Researcher: The target is the sensory rhodopsin transducer from Flavonifractor plautii, possibly just one domain of it: MGYKYKWYIPDAYLHSRGTGYFTSHEGCAFINETDRDAHVRFTFYFQDREPMTGYTSVVPARRTKHARFDLMENDKGEPVPMNVGYAVVVESDMDMPVQFSHCDTSQPELTFTTTMVPHITLDRED

The starting design is a 66-residue minibinder: NELRIKILKAQIAEVEAAQEALVQFVRKETNGFLDYSELMRYDMEMQALQGQKHDLHEELKAAEAQ

Predicted complex (target, then binder):
Amino acid sequence: MGYKYKWYIPDAYLHSRGTGYFTSHEGCAFINETDRDAHVRFTFYFQDREPMTGYTSVVPARRTKHARFDLMENDKGEPVPMNVGYAVVVESDMDMPVQFSHCDTSQPELTFTTTMVPHITLDRED
Amino acid sequence: NELRIKILKAQIAEVEAAQEALVQFVRKETNGFLDYSELMRYDMEMQALQGQKHDLHEELKAAEAQ
Repeated sequence: MGYKYKWYIPDAYLHSRGTGYFTSHEGCAFINETDRDAHVRFTFYFQDREPMTGYTSVVPARRTKHARFDLMENDKGEPVPMNVGYAVVVESDMDMPVQFSHCDTSQPELTFTTTMVPHITLDRED
Repeated sequence: NELRIKILKAQIAEVEAAQEALVQFVRKETNGFLDYSELMRYDMEMQALQGQKHDLHEELKAAEAQ
């Protein structure tokens, strides 16, 4: 499986649910315009611990899919940690538009941010 | 008033347990990758529980201020 396309989300943070009216959450949305399934994986990087890997899924041909970081587990059954800053690397065998959204409701003045994440295709010699 | 505060805290804990149960159910069914109908259903159910918790927390704040 060739994960040729990458998207970098250098700053993300999954807040616990809190006591406000809305729940904090974050994640990505995908659209697969092709007639083939797209394979996706996520790697979470931290400033002070080893990266967490093994978060994988499929965006079916001709469909949209949403990855909710608060609802994901990796191949070891580990959820994405809350209340710690991380960066996310998203990889796929298919070039797709990727949207990242972050909703912080830890305070009454909720913050919602969303961005389209540009991909980078790099010549890698790893 | 101490009894009312104790009851409100227990009700909040019940809602939080329901929220965790919903997360575990949806995580098991989808592993966090949802189509639109699954996402809308989860968000609707979680927002209903979160709204309940918010209302109970506001009641608790008022009771504690007395």

Where does it sit?

Modeller: Its first helix and the following loop meet target strand residues K65 to R68 and the loop from D70 to E73. Its second helix reaches from H66 and R68 to the target loop spanning R17 to T23. All structures and binding outcomes here are computed, not measured.

Researcher: In the binder's first helix, R27 hydrogen-bonds to the target's D70 backbone, lies against L71 and E73, and forms a salt bridge with E73. Does R27Q tend to improve or spoil binding?

Modeller: It is predicted to spoil it badly, and no reliable bound arrangement emerges. Glutamine is shorter and uncharged, so it probably cannot reproduce that set of contacts.

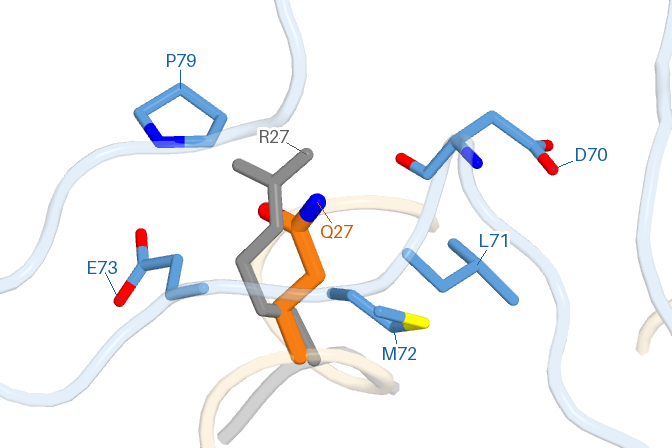
R27Q overlaid on the earlier pose near target D70, L71 and E73, with the old side chain gray, the new one orange and target residues blue. Here and below, any dashes link polar atoms that lie close in one sampled model; only those that persist from model to model count as bonds in the text.

Researcher: In the second helix, Q47 touches target F22, while K53 hydrogen-bonds to the G18 backbone near the like-charged R17. True or false: Q47R+K53E would outperform the starting design.

Modeller: False, it is predicted to underperform. R47 lies against target Y21 and F22, but E53 only grazes T19 and forms no salt bridge with R17. Binder Q50 gains a hydrogen bond to T23, while Q19, V23 and Q50 each lose a contact. Either substitution could be responsible.

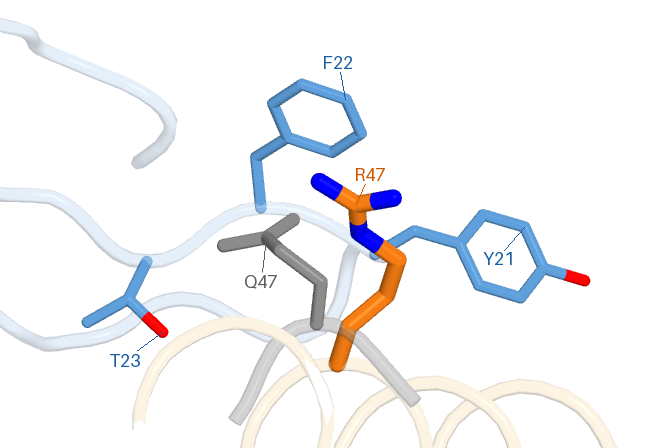
Q47R beside target Y21, F22 and T23.

Researcher: The binder's loop residue F33 rests against target F42, S57, K65 and A67, and Y36 in the second helix brushes H66. Does F33S+Y36D strengthen binding?

Modeller: Yes, predicted binding strengthens, and this becomes the working design. S33 hydrogen-bonds to target S57, and D36 to H66. Small polar groups may suit these polar partners better than aromatic rings, though the two substitutions share the credit.

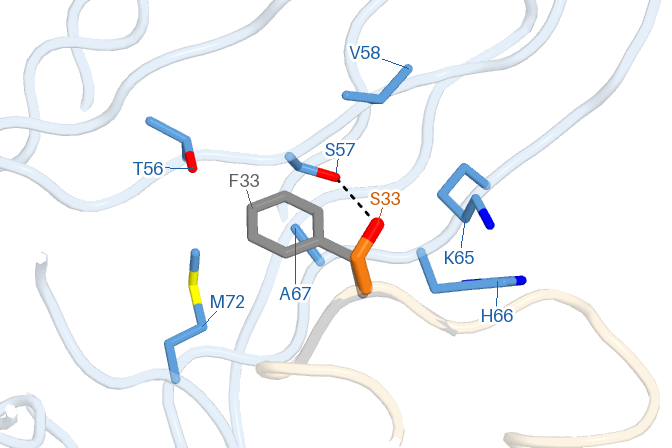
F33S among target S57, K65, H66 and A67.

Researcher: Binder Q47 now touches target F22 and hydrogen-bonds to the Y21 backbone. Give a verdict on Q47W: tighter, looser or the same?

Modeller: Tighter, by prediction, so W47 joins the working design. It lies against F22 and hydrogen-bonds to target T23. The indole probably suits this spot by offering both a broad aromatic face and a hydrogen-bond donor.

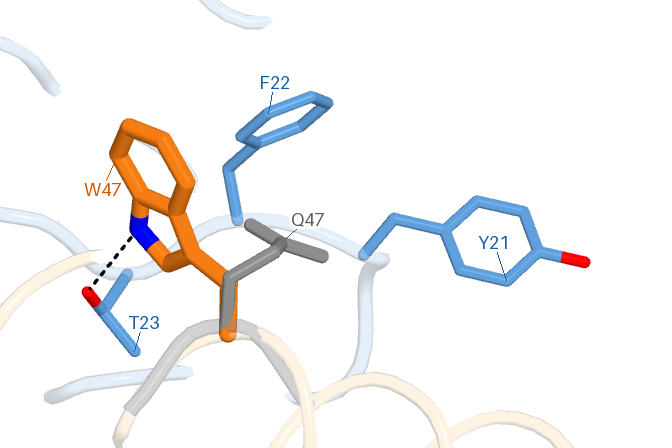
Q47W next to target Y21, F22 and T23.

Researcher: V26, in the first helix, touches target L71. Does the V26T mutant hold on more tightly?

Modeller: Seemingly not; its modelled grip stays similar, and the working design is unchanged. Threonine has nearly valine's shape and still meets L71, although binder V23 loses its contact there.

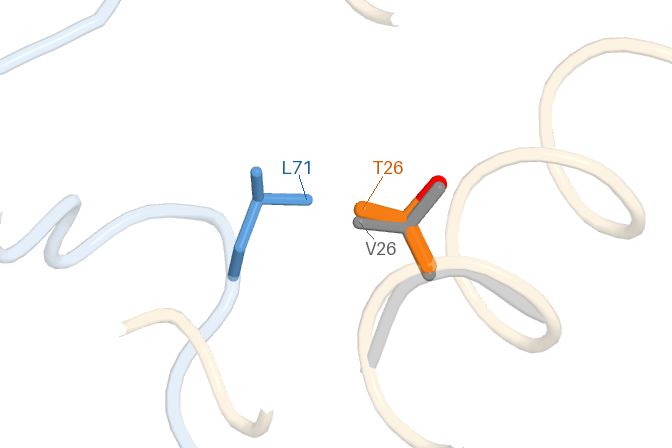
V26T beside target L71.

Researcher: Take that substitution with two in the second helix. K53 bonds to the target's G18 backbone near R17, and E64 has no lasting target contact. Statement: V26T+K53I+E64Q would impair recognition. True?

Modeller: Not true; predicted recognition improves, and all three enter the working design. T26 still meets L71, I53 skims G18 and T19, and Q64 stays clear of the target. Binder E20 and M46 lose their contacts with R17, and V23 its packing with L71. Removing a positive charge near R17 may help, but nothing separates K53I from E64Q.

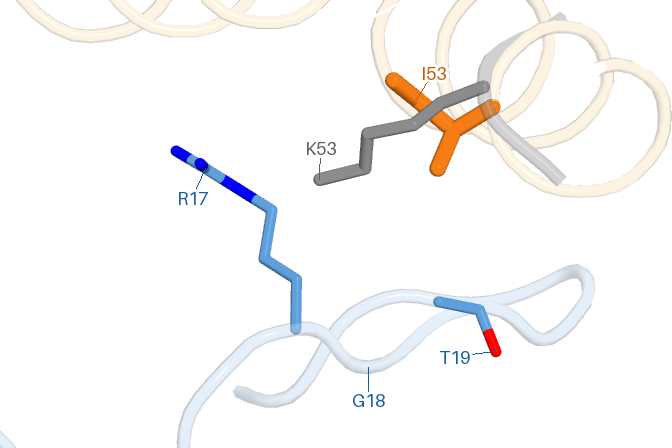
K53I near target R17, G18 and T19.

Researcher: With binder I53 only skimming target G18 and T19, does I53A tend to improve or spoil binding?

Modeller: It is expected to spoil it. Alanine makes no lasting contact, and binder W47 loses its hold on T23, although D55 gains a hydrogen bond to target Y21. Isoleucine's bulk may help seat the helix against this loop.

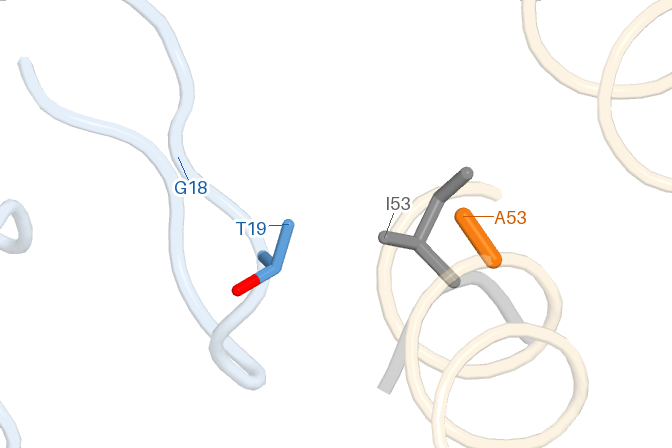
I53A near target G18 and T19.

Researcher: Q19, in the first helix, lies against target R17. True or false: Q19S would outperform the working design.

Modeller: False, it is predicted to underperform by a wide margin. Serine still touches R17, binder E20 and M46 regain it, and R27 picks up target P79. However, R27 loses its salt bridge to E73, and W47 lets go of T23. The interface seems to shift, but the local contacts don't explain so large a drop.

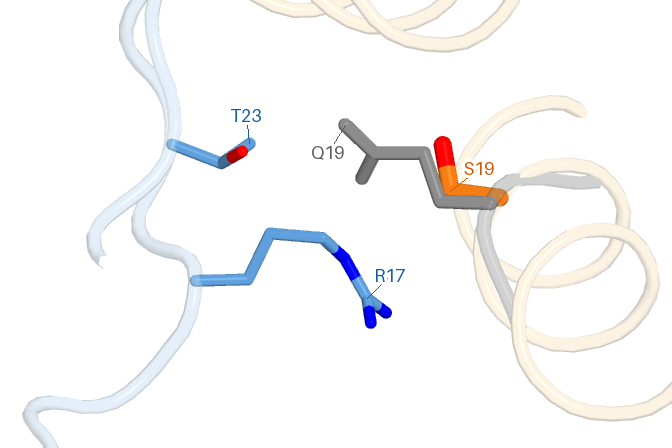
Q19S with target R17 and T23.

Researcher: Binder R27 still engages target D70, L71 and E73. Does R27N strengthen binding?

Modeller: No, predicted binding gets much weaker, with no dependable placement of the binder. Like glutamine, asparagine lacks arginine's reach and charge, and both may matter here.

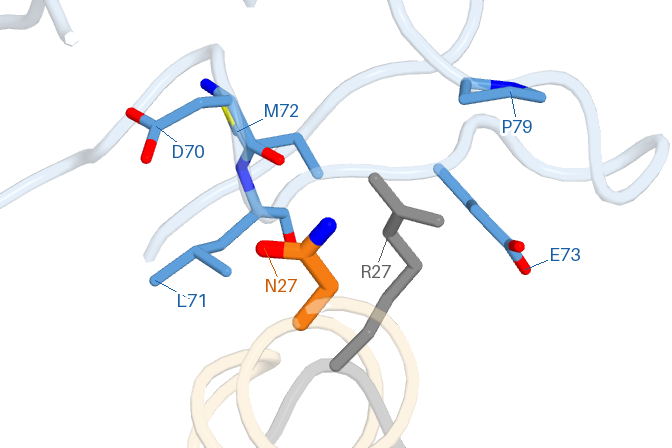
R27N overlaid on the earlier pose near target D70, L71 and E73.

Researcher: Q50, in the second helix, hydrogen-bonds to the target backbone at G18 and G20 and nestles against Y21, F22 and T23. Your verdict on Q50E: tighter, looser or the same?

Modeller: Far looser, as modelled. E50 merely grazes G18, while binder W47 loses T23 and H54 loses G20. Glutamate has the same shape but lacks the amide's donor hydrogens, so it probably leaves backbone carbonyls unsatisfied while pushing a charge into the loop.

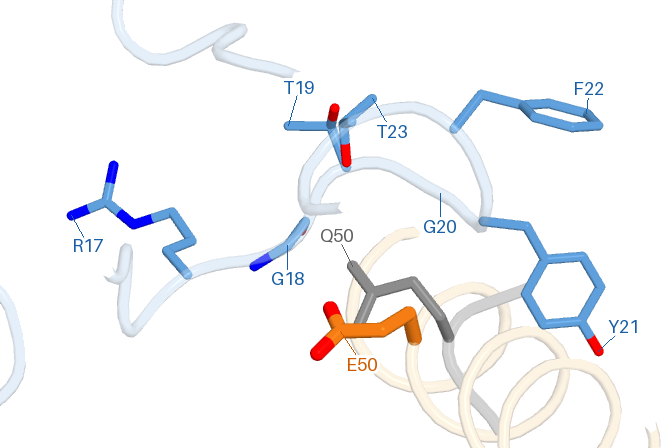
Q50E against the target loop from R17 to T23.

Researcher: N31, in the binder's loop, hydrogen-bonds to the target's E73 backbone. Does the N31L mutant hold on more tightly?

Modeller: Seemingly not; its predicted grip loosens sharply, and no convincing complex forms. Leucine is similar in size but nonpolar, which may suit neither the nearby target backbone nor the binder's own turn.

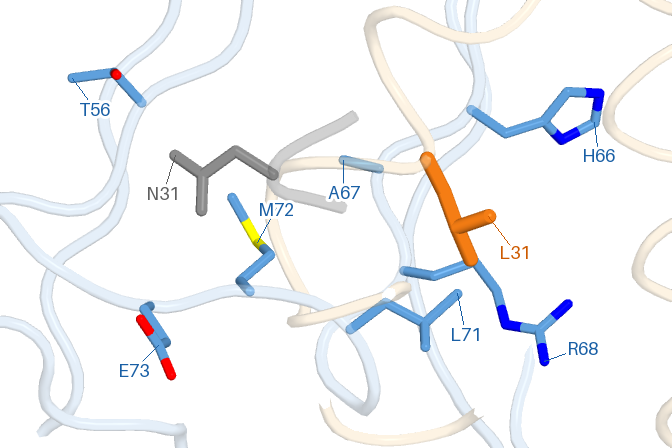
N31L overlaid on the earlier pose near target T56, L71, M72 and E73.

Researcher: Binder S33 touches and hydrogen-bonds to target S57. Statement: S33M would impair recognition. True?

Modeller: True, predicted recognition is impaired. Methionine reaches target F30, S57, K65 and A67 but gives up the hydrogen bond, and binder H54 loses one to Y21. As with the original phenylalanine, wider nonpolar contact appears to be no substitute for a small polar group.

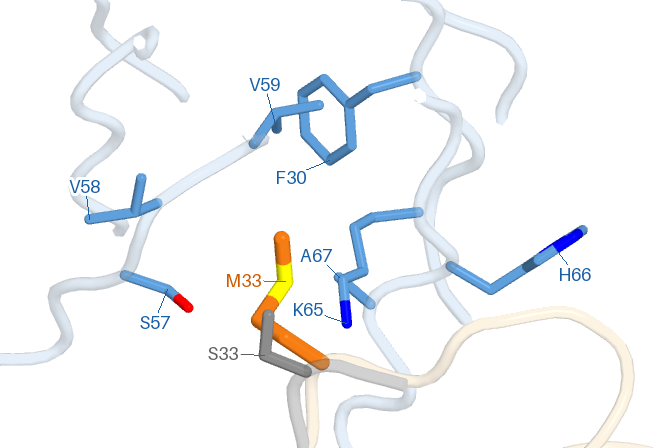
S33M among target F30, S57, K65 and A67.

Researcher: Back to binder N31 and its bond to the target's E73 backbone. Does N31Q tend to improve or spoil binding?

Modeller: It seems to do neither in the predictions, so N31 stays. Glutamine lightly touches T56, L71, M72 and E73 without that bond, and binder R27 trades its salt bridge for contact with P79. Set beside leucine, this suggests that polarity matters more than the particular hydrogen bond. R27's salt bridge also looks dispensable here.

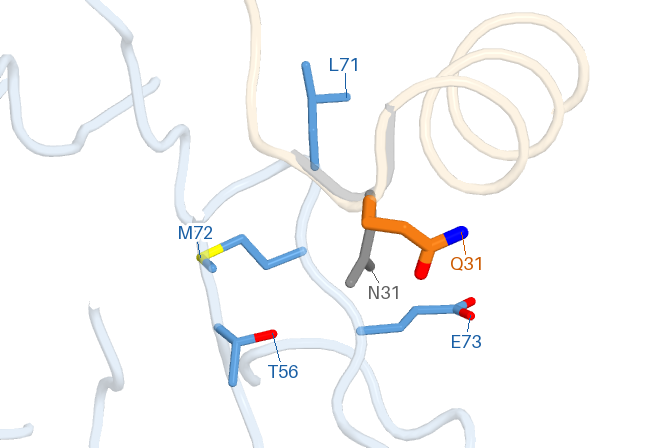
N31Q near target T56, L71, M72 and E73.

Researcher: Besides N31 at target E73, binder L34 pairs its backbone with H66 and touches R68 and L71, while Y42 leans on L71. True or false: N31Y+L34E+Y42I would outperform the working design.

Modeller: False, it is predicted to fall far short, with no trustworthy binding pose. The mutant loses the amide at 31, puts a charge beside the target's nonpolar L71 and removes an aromatic ring from it. Any of these could contribute.

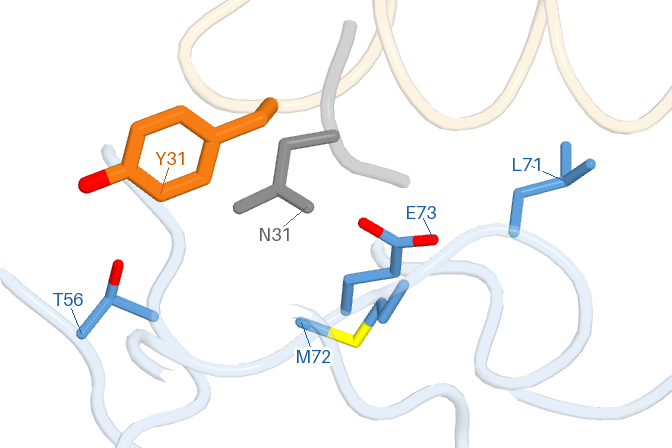
N31Y overlaid on the earlier pose near target T56, L71, M72 and E73.

Researcher: In the binder's loop, N31 bonds to target E73, G32 makes backbone hydrogen bonds with R68 and L71, and S33 bonds to S57. Does N31L+G32V+S33N strengthen binding?

Modeller: No, computed binding gets much weaker, and the binder finds no convincing position. Valine may crowd the backbone pairing that glycine allows, but N31L alone is already this damaging, so the other two cannot be judged.

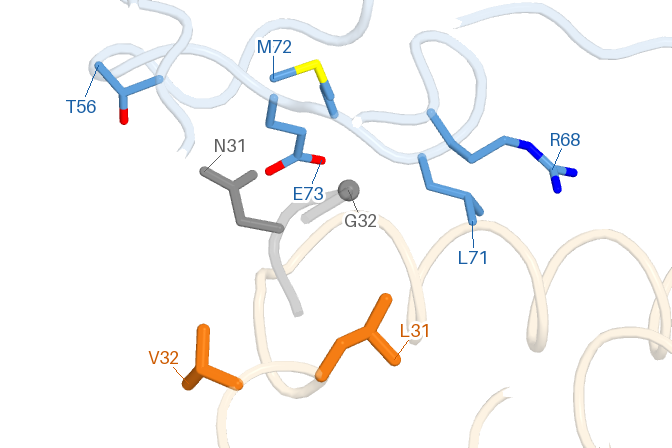
N31L and G32V overlaid on the earlier pose near target R68, L71 and E73.

Researcher: V23, in the first helix, only brushes target R17, D70 and L71. Is V23Y tighter, looser or the same?

Modeller: Looser, by prediction. Tyrosine rests on L71 and hydrogen-bonds to the D70 backbone, while binder R27 loses its own bond there and its packing with E73. Binder S33 also packs less against S57. New polar contacts from E20, W47 and D55 apparently don't compensate, so the ring may be displacing a more useful arginine interaction.

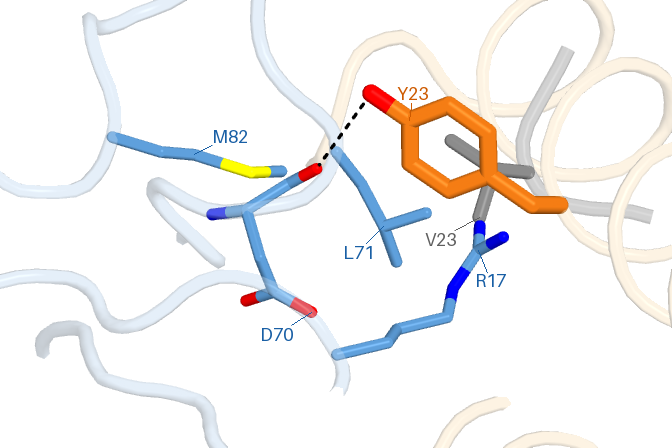
V23Y among target R17, D70, L71 and M82.

Researcher: Which design comes out best overall?

Modeller: The one carrying V26T+F33S+Y36D+Q47W+K53I+E64Q, with a confidently modelled interface and far better predicted binding than the start: NELRIKILKAQIAEVEAAQEALVQFTRKETNGSLDDSELMRYDMEMWALQGQIHDLHEELKAAQAQ

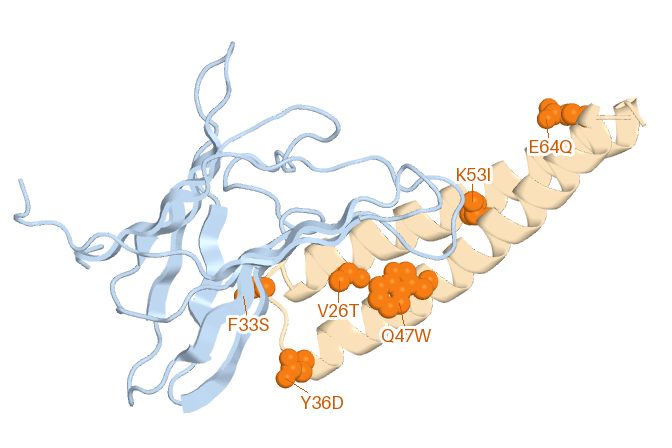
The final complex, with the target pale blue, the binder pale orange and side chains that differ from the start as orange spheres.

Researcher: What does this target want from a binder?

Modeller: Around the target's strands and its D70 to E73 loop, the predictions favor a long, positive arginine at binder position 27, an amide at 31 and a small polar serine at 33, accompanied by aspartate at 36 facing H66. The best design also retains the backbone pairing of G32 and L34, the packing of Y42 on target L71 and the salt bridge from D43 to R68, though none is tested alone. Valine and threonine both serve at 26.

Along the target's R17 to T23 loop, they favor glutamine at binder positions 19 and 50, tryptophan at 47 and isoleucine over alanine at 53, with H54 and H57 lining the loop. They argue against shorter neutral residues at 27, leucine at 31, nonpolar bulk at 33, tyrosine at 23, shrinking 19 or 53, and a negative charge at 50.